Side-chain changes in a minibinder against a VapC family toxin

The starting design was a helical minibinder of 82 residues, modelled against a mostly helical face of a type II toxin-antitoxin system VapC family toxin from Cytophagales. All structures and binding outcomes here were computed, and none came from an experiment.

Target sequence: MGTAYLLDTNAISKGLRGLFSEDGLAFFRSVVDTEANFSVITRIELLGFNPEDSKTEQTFQLFISEGYEYELTEEIVQATINLRKTVKIKLPDAIIAATALVHKMTLVSDNDTDFLRVPKLKYVNPARL

Starting binder sequence: RRRSRARETRTIRIYRGLYEKEPALREARDRLYRLLGLSDDDFDAVMFSPHGRSALFALAAAAPGGREALEAFLEFYRALYA

The two are predicted to dock like this:
């Protein structure tokens, strides 16, 4: 694949838990194997979840250790501010969308409702494959 | 520090790391691939192929010994994803 992808929190959780169809899982794994990009917001959301299951937490920690984390830079902050002026979108999702826009990545997510409304955002939902 | 294994993708590294931390899952995986007659590496190649779950199911359904391979298949995926 010549396209760079940014994985959002729910896409990672579902992909690691096998909650996509086989076609969706194959796409998710191909992205992970090429380059597993995620926002610092996604690390906070994945590891801030309070699971009763140590296996789930260990899986998320292993993913984080293997991937590439994008920090919240000033450029992303400004893009987030501008996005929220024009799109009704919750702050964590706005930061993730802005990260994808600034770094020219295609966002991988299952949140069609919010992300399809973001102008210029390239978007793939593994659940729709 | 893990030694590199041939054909080890990032996905394979994540799950092999999980098996090291979760002995019951490792045991379920090892039982399954042995019943299927696969090596460790061939199991991962099949499992993480585009239709890996279906391929492992088909291998388990065709395996000698009847239901034992199918029970191991179900036990492994329950342990992995539950």
């Amino acid at each position: 694949m010549g396209t760079a992808y940014l994985l959002d929190t729910n896409a990672i959780s579902k992909g690691l838990r096998g909650l996509f169809s086989e076609d969706g899982l194959a796409f998710f794994r191909s992205v992970v194997d090429t380059e597993a990009n995620f926002s610092v917001i996604t690390r906070i959301e994945l590891l801030g979840f309070n699971p009763e299951d140590s296996k789930t937490e260990q899986t998320f920690q292993l993913f984080i250790s293997e991937g590439y984390e994008y920090e919240l830079t000033e450029e992303i902050v400004q893009a987030t501010i501008n996005l929220r002026k024009t799109v009704k979108i919750k702050l964590p999702d706005a930061i993730i969308a802005a990260t994808a826009l600034v770094h020219k990545m295609t966002l991988v997510s299952d949140n069609d409702t919010d992300f399809l409304r973001v102008p210029k955002l390239k978007y793939v939902n593994p659940a729709r494959l | 520090r893990r030694r590199s294994r041939a054909r080890e993708t990032r996905t394979i590294r994540i799950y092999r790391g999980l098996y090291e931390k979760e002995p019951a899952l490792r045991e379920a995986r090892d039982r399954l691939y042995r019943l299927l007659g696969l090596s460790d590496d061939d199991f991962d190649a099949v499992m993480f192929s585009p239709h890996g779950r279906s391929a492992l199911f088909a291998l388990a359904a065709a395996a000698p010994g009847g239901r034992e391979a199918l029970e191991a298949f179900l036990e492994f995926y329950r342990a992995l994803y539950a």

The binder's first helix supplied much of the interface. Its Arg10, Thr11 and Arg13 made polar contacts around target Val32, Asp33 and Glu66, while its Ile14 lay against target Leu62, Phe63 and Glu66. The start of the fourth helix hydrogen-bonded to target Glu22, and the C-terminal backbone to target Lys55. Each mutant was made from, and compared with, the best design so far, called the incumbent.

The first mutant changed binder isoleucine 14 to tyrosine, histidine 51 to leucine and leucine 80 to tryptophan, and was predicted to be strongly deleterious. It could not be placed reliably on the target. Tyrosine may have been too large for the site beside target Leu62 and Phe63, but the three mutations were not separated.

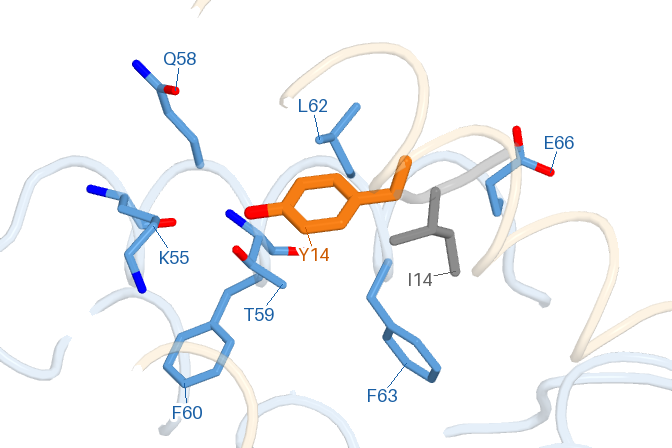
Isoleucine 14 to tyrosine, overlaid on the earlier pose, with the old side chain gray, the new orange, and target residues including Leu62, Phe63 and Glu66 blue. Dashes in these pictures mark polar contacts in a single prediction; some don't hold up in repeat predictions, and the text doesn't count them.

Changing tyrosine 15 to phenylalanine, serine 49 to glycine and alanine 62 to arginine was predicted to be beneficial, and all three were carried forward. Without its hydroxyl, residue 15 traded a hydrogen bond to the backbone of target Leu16 for nonpolar contact with that leucine. Binder positions 49 and 62 made no persistent contact, although the backbone of nearby Gly52 gained a hydrogen bond to target Glu22.

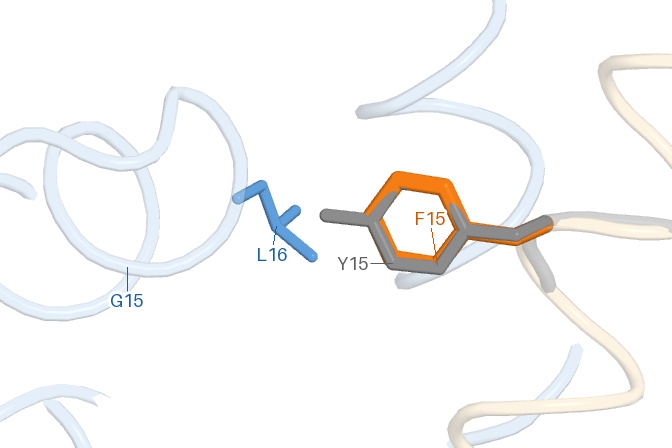
Tyrosine 15 to phenylalanine, beside target Gly15 and Leu16.

Leucine 18 to methionine with tyrosine 81 to tryptophan was predicted to be harmful. Methionine still touched target Lys55. Tryptophan covered target Arg17 and Gly18 but, lacking tyrosine's hydroxyl, made no hydrogen bond to target Arg29. Elsewhere, some hydrogen bonds formed and others broke.

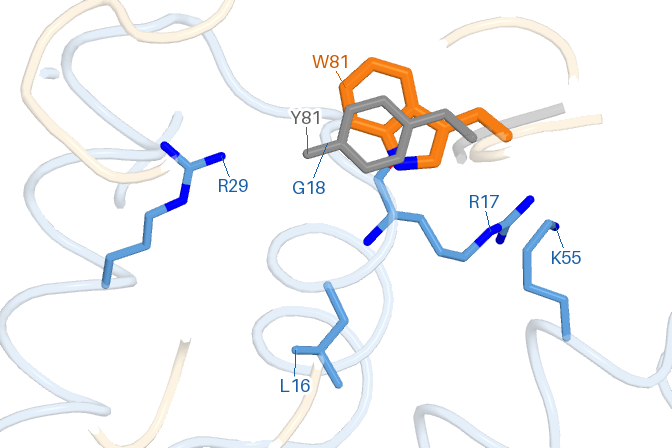
Tyrosine 81 to tryptophan, near target Arg17, Gly18 and Arg29.

Threonine 9 to arginine, arginine 10 to asparagine and glycine 52 to lysine were together predicted to be very harmful. No dependable binding arrangement emerged. Binder Arg10 had reached the backbone of target Val32 and Glu66, a span probably beyond the shorter asparagine.

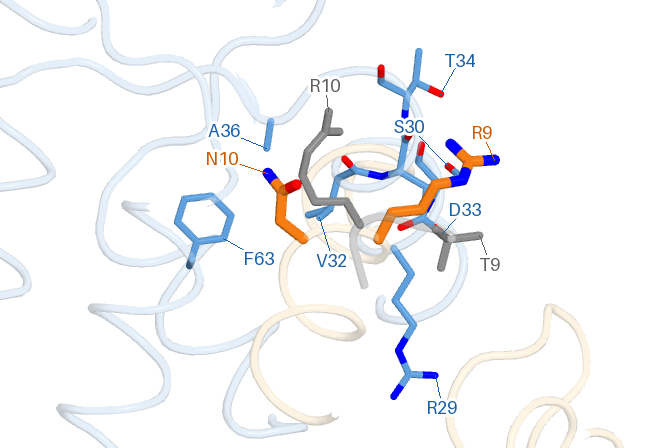
Arginine 10 to asparagine and threonine 9 to arginine, overlaid on the earlier pose near target Val32 and Asp33.

The next mutant combined arginine 10 to lysine, threonine 11 to arginine and lysine 21 to arginine, and was predicted to be severely deleterious. Its position on the target was uncertain. Lysine preserved the charge at position 10 without arginine's branched array of hydrogen-bond donors, and a long arginine may have fitted poorly where binder Thr11 had bonded to target Asp33.

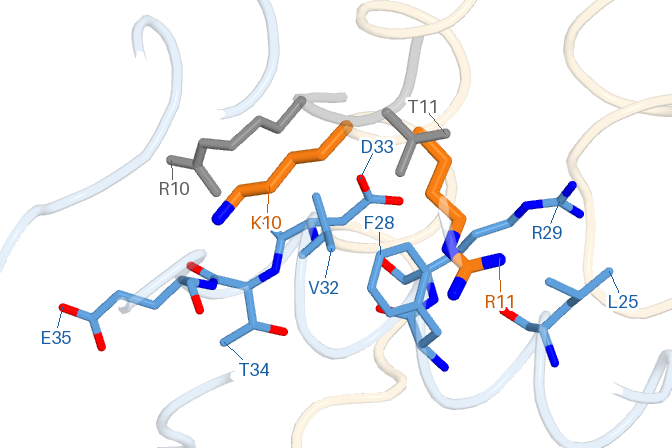
Threonine 11 to arginine and arginine 10 to lysine, overlaid on the earlier pose near target Arg29, Val32 and Asp33.

Binder glutamate 22 to phenylalanine, paired with arginine 53 to lysine, was predicted to be helpful, and this mutant became the incumbent. The ring lay against target Lys55 and Gln58, whereas glutamate had touched only the lysine. Both of those polar side chains have hydrocarbon stems, which plausibly suited an aromatic neighbour. Binder Lys53 retained the backbone bond to target Glu22. Binder Leu18 added contacts with target Thr59 and Leu62, while binder Phe15 lost touch with target Leu16.

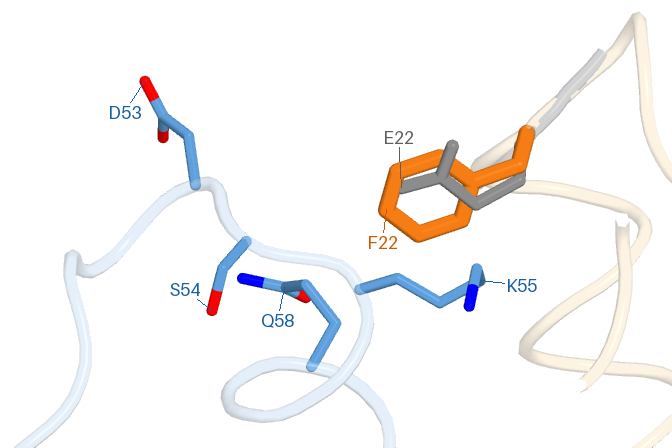
Binder glutamate 22 to phenylalanine, beside target Lys55 and Gln58.

Mutating lysine 21 to histidine, serine 54 to arginine and tyrosine 81 to glutamine in the binder was predicted to be deleterious. Histidine hydrogen-bonded to target Gln58 but left target Leu62, and glutamine abandoned the tyrosine's place on target Arg17 and Gly18. A salt bridge from the new arginine to target Glu22, replacing serine's hydrogen bonds, apparently did not compensate.

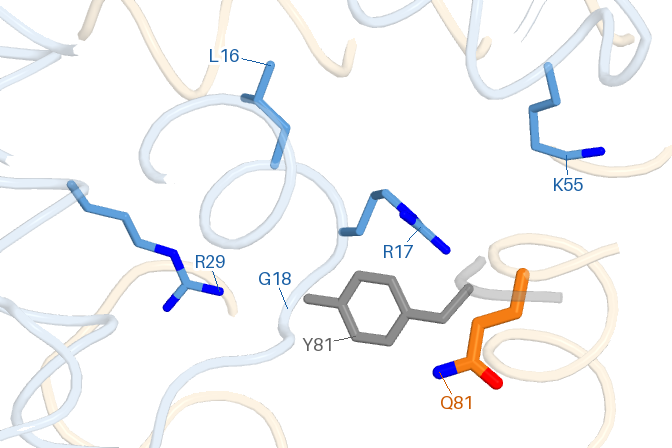
Tyrosine 81 to glutamine, near target Arg17, Gly18 and Arg29.

Leucine 18 to alanine, lysine 21 to asparagine and leucine 25 to isoleucine made a set predicted to be highly harmful. No trustworthy complex resulted. Shortening binder residues 18 and 21 probably removed much of the cover over the target helix running from Lys55 to Leu62.

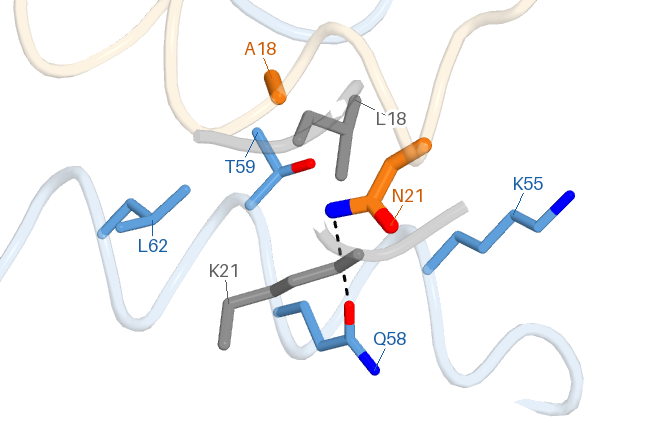
Leucine 18 to alanine and lysine 21 to asparagine, facing target Lys55, Gln58, Thr59 and Leu62.

With phenylalanine 22 to leucine, leucine 80 to phenylalanine and tyrosine 81 to leucine, the predicted effect was strongly deleterious. Binder Leu22 touched target Lys55 but not Gln58. Binder Phe80 rested against that lysine without the former backbone bond, and binder Leu81 left target Arg17 and Gly18 to bond through its backbone to target Thr56, suggesting that the C-terminal end had shifted.

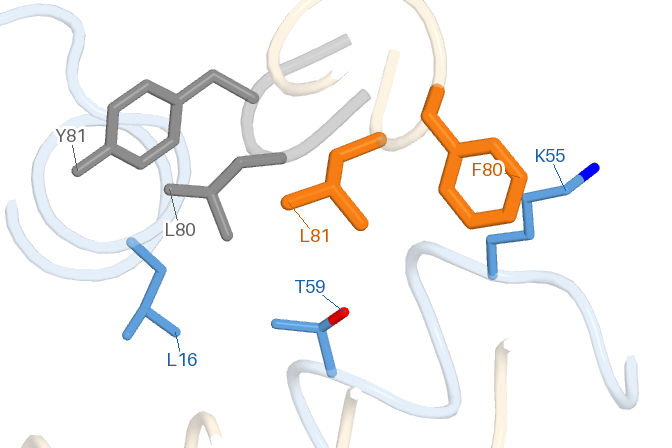
Tyrosine 81 to leucine and leucine 80 to phenylalanine near target Leu16, Lys55 and Thr59, with the old binder overlaid on the new pose.

A mutant carrying arginine 10 to isoleucine, phenylalanine 22 to tyrosine and alanine 82 to glutamine was predicted to be harmful. Isoleucine sat against target Val32, Asp33 and Glu66, but its hydrocarbon side chain could not hydrogen-bond to their backbone. Tyrosine preserved the ring's contacts, while binder residue 82 lost its backbone bond to target Lys55.

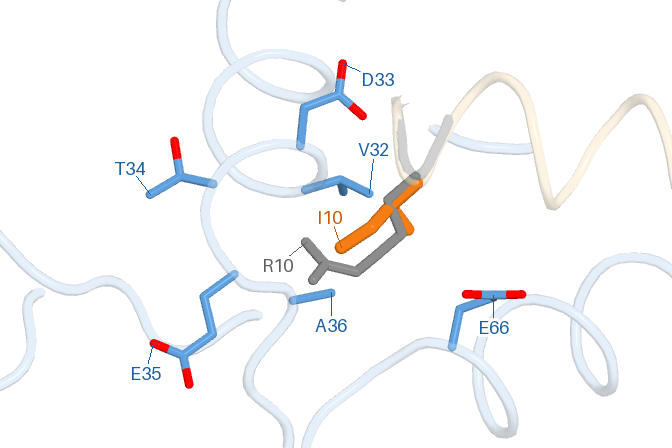
Arginine 10 to isoleucine, among target Val32, Asp33 and Glu66.

Arginine 10 to tyrosine, arginine 13 to leucine and leucine 18 to phenylalanine were jointly predicted to be severely deleterious. The mutant had no reliable placement. Leucine could not reproduce the salt bridge from binder Arg13 to target Glu66, and removing two positive charges likely suited this acidic patch poorly.

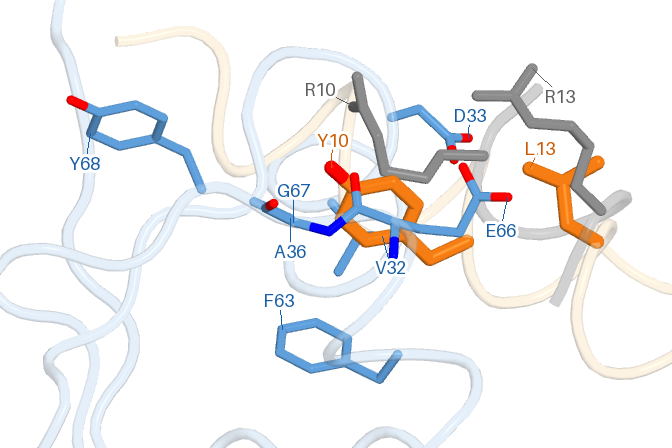
Arginine 10 to tyrosine and arginine 13 to leucine, overlaid on the earlier pose near target Val32, Asp33 and Glu66.

Lysine 21 to arginine, this time with leucine 32 to alanine and leucine 74 to alanine, was predicted to be beneficial, and all three entered the incumbent. Arginine kept lysine's contacts with target Gln58 and Leu62 and added a hydrogen bond to that glutamine, which binder Leu18 now also touched. Neither alanine made lasting target contact, so arginine was the likeliest contributor, though it was not tested alone. The earlier harmful mutant containing it had probably suffered from its mutations at positions 10 and 11.

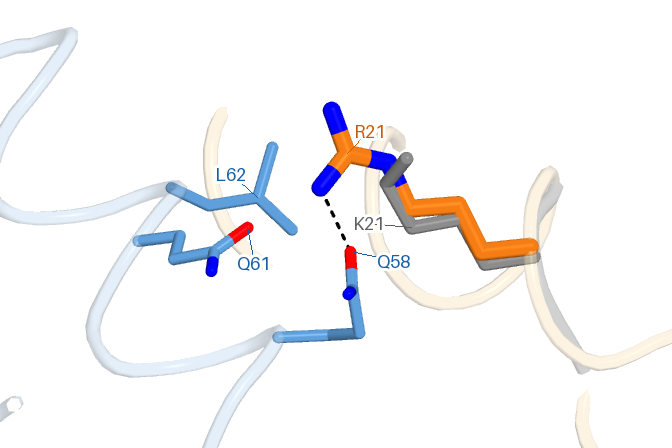
Lysine 21 to arginine, beside target Gln58, Gln61 and Leu62.

Combining phenylalanine 22 to tyrosine, glycine 49 to alanine and leucine 80 to methionine was predicted to be very harmful. Tyrosine again kept the ring's contacts, which therefore explained little. The incumbent's Gly49 had by now acquired a backbone hydrogen bond to target Arg29, and alanine lost it. Methionine likewise lost the backbone bond to target Lys55.

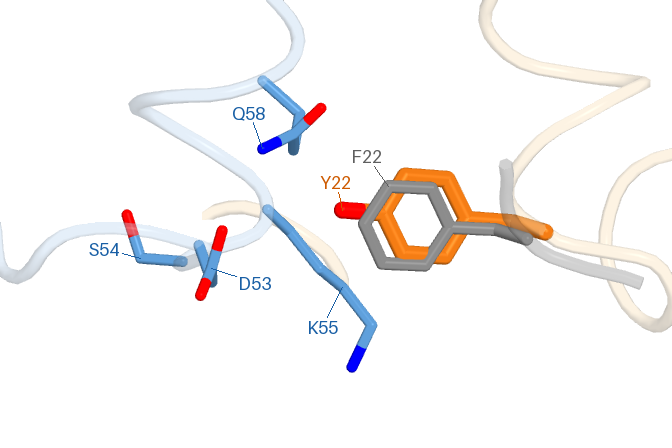
Phenylalanine 22 to tyrosine, beside target Lys55 and Gln58.

For arginine 10 to leucine, isoleucine 14 to leucine and leucine 80 to tyrosine, the prediction was strongly deleterious. The hydrogen bonds from binder position 10 vanished. Binder Leu14 kept target Phe63 but exchanged target Leu62 and Glu66 for Thr59, so branching may have mattered even at equal size. Binder Tyr80 bonded to the backbone of target Leu16 and gave up the link to target Lys55.

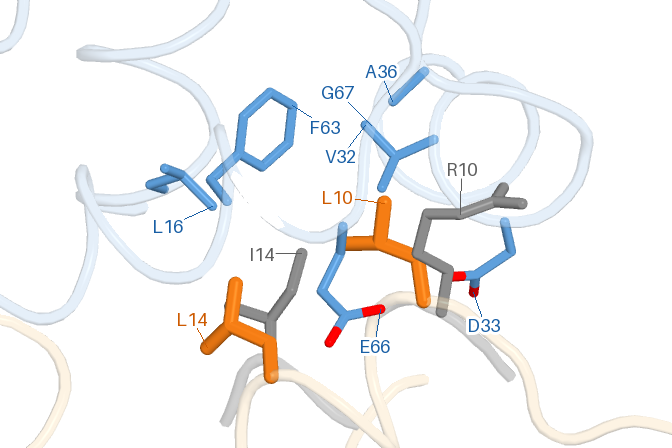
Arginine 10 to leucine and isoleucine 14 to leucine, near target Val32, Phe63 and Glu66.

Two loop mutations, glycine 49 to serine and histidine 51 to phenylalanine, were predicted to be highly harmful. Serine only grazed target Arg29, without the backbone bond. Phenylalanine lay against target Glu22 and Asp23 but could not replace histidine's hydrogen bond to the aspartate. A nonpolar ring was probably a poor partner for two carboxylates.

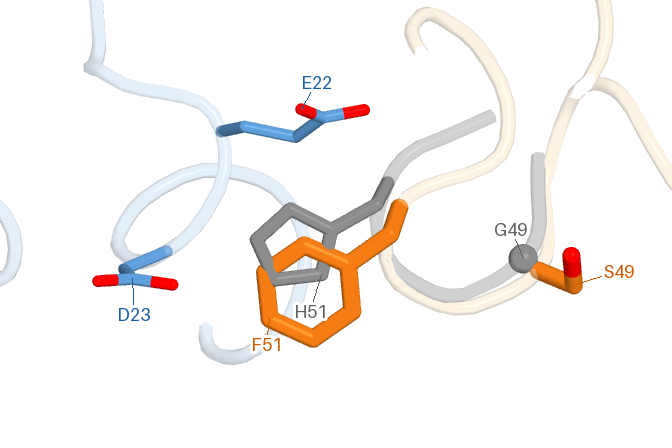
Histidine 51 to phenylalanine and glycine 49 to serine, with target Glu22 and Asp23.

Changing phenylalanine 15 to alanine, leucine 18 to phenylalanine and arginine 21 to proline was predicted to be severely deleterious. No convincing binding mode was found. Alanine removed a ring that had regained contact with target Leu16, and proline, besides lacking arginine's reach to target Gln58, may have distorted the binder's first helix.

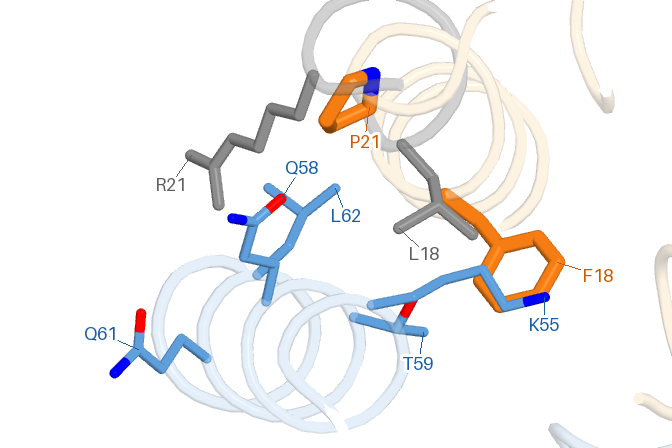
Leucine 18 to phenylalanine and arginine 21 to proline, facing target Lys55, Gln58 and Leu62.

Isoleucine 14 to leucine, leucine 18 to alanine and arginine 21 to phenylalanine were together predicted to be very harmful. The complex could not be modelled with confidence. All three original side chains had touched target Leu62, so reshaping them at once plausibly spoiled the fit around it.

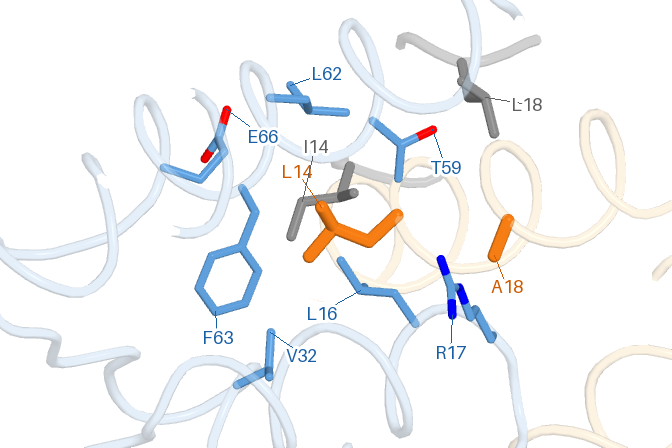
Isoleucine 14 to leucine and leucine 18 to alanine, near target Thr59, Leu62 and Phe63.

A mutant with phenylalanine 48 to asparagine, proline 50 to glutamate and tyrosine 81 to leucine was predicted to be strongly deleterious. Its placement was unresolved. Both aromatic residues had engaged target Arg29, one by packing and one by a hydrogen bond, and the new glutamate may have been unwelcome near acidic target Glu22 and Asp23.

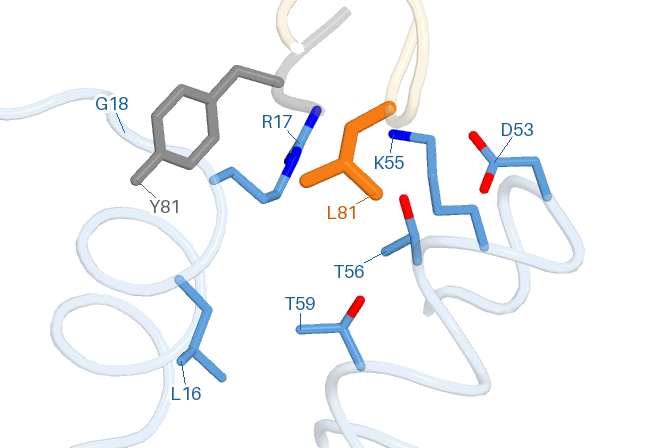
Tyrosine 81 to leucine, overlaid on the earlier pose near target Arg17, Gly18 and Lys55.

The best design overall carried eight mutations: tyrosine 15 to phenylalanine, lysine 21 to arginine, glutamate 22 to phenylalanine, leucine 32 to alanine, serine 49 to glycine, arginine 53 to lysine, alanine 62 to arginine and leucine 74 to alanine. Together they were predicted to be greatly beneficial relative to the start, and the interface was modelled with confidence.

Final binder sequence: RRRSRARETRTIRIFRGLYERFPALREARDRAYRLLGLSDDDFDAVMFGPHGKSALFALAARAPGGREALEAFAEFYRALYA

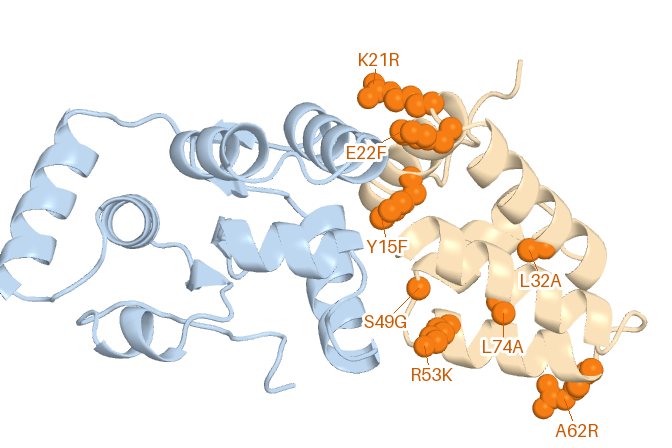
The final complex, with the target pale blue, the binder pale orange and side chains that differ from the start as orange spheres.

Against this target, the predictions favored a first helix with both polar anchors and a nonpolar middle. That meant arginine at binder position 10 to bond to the target backbone, threonine at 11 for target Asp33, and arginine at 13 for target Glu66. Aliphatic Ile14 and Leu18 and the long Arg21 of the binder gathered around target Leu62, with phenylalanines at 15 and 22 on either side. Elsewhere in the binder, the predictions favored aromatic Phe48 and a small Gly49 by target Arg29, hydrogen-bonding His51 and Ser54 by target Asp23 and Glu22, both ring and hydroxyl at Tyr81, and a C-terminal backbone able to bond to target Lys55.

They disfavored every mutant that replaced binder Arg10, Ile14, Leu18, Gly49, His51, Leu80 or Tyr81, including those with conservative substitutions. Because mutations always came in groups, these were positions to treat cautiously, and none was shown to be essential on its own.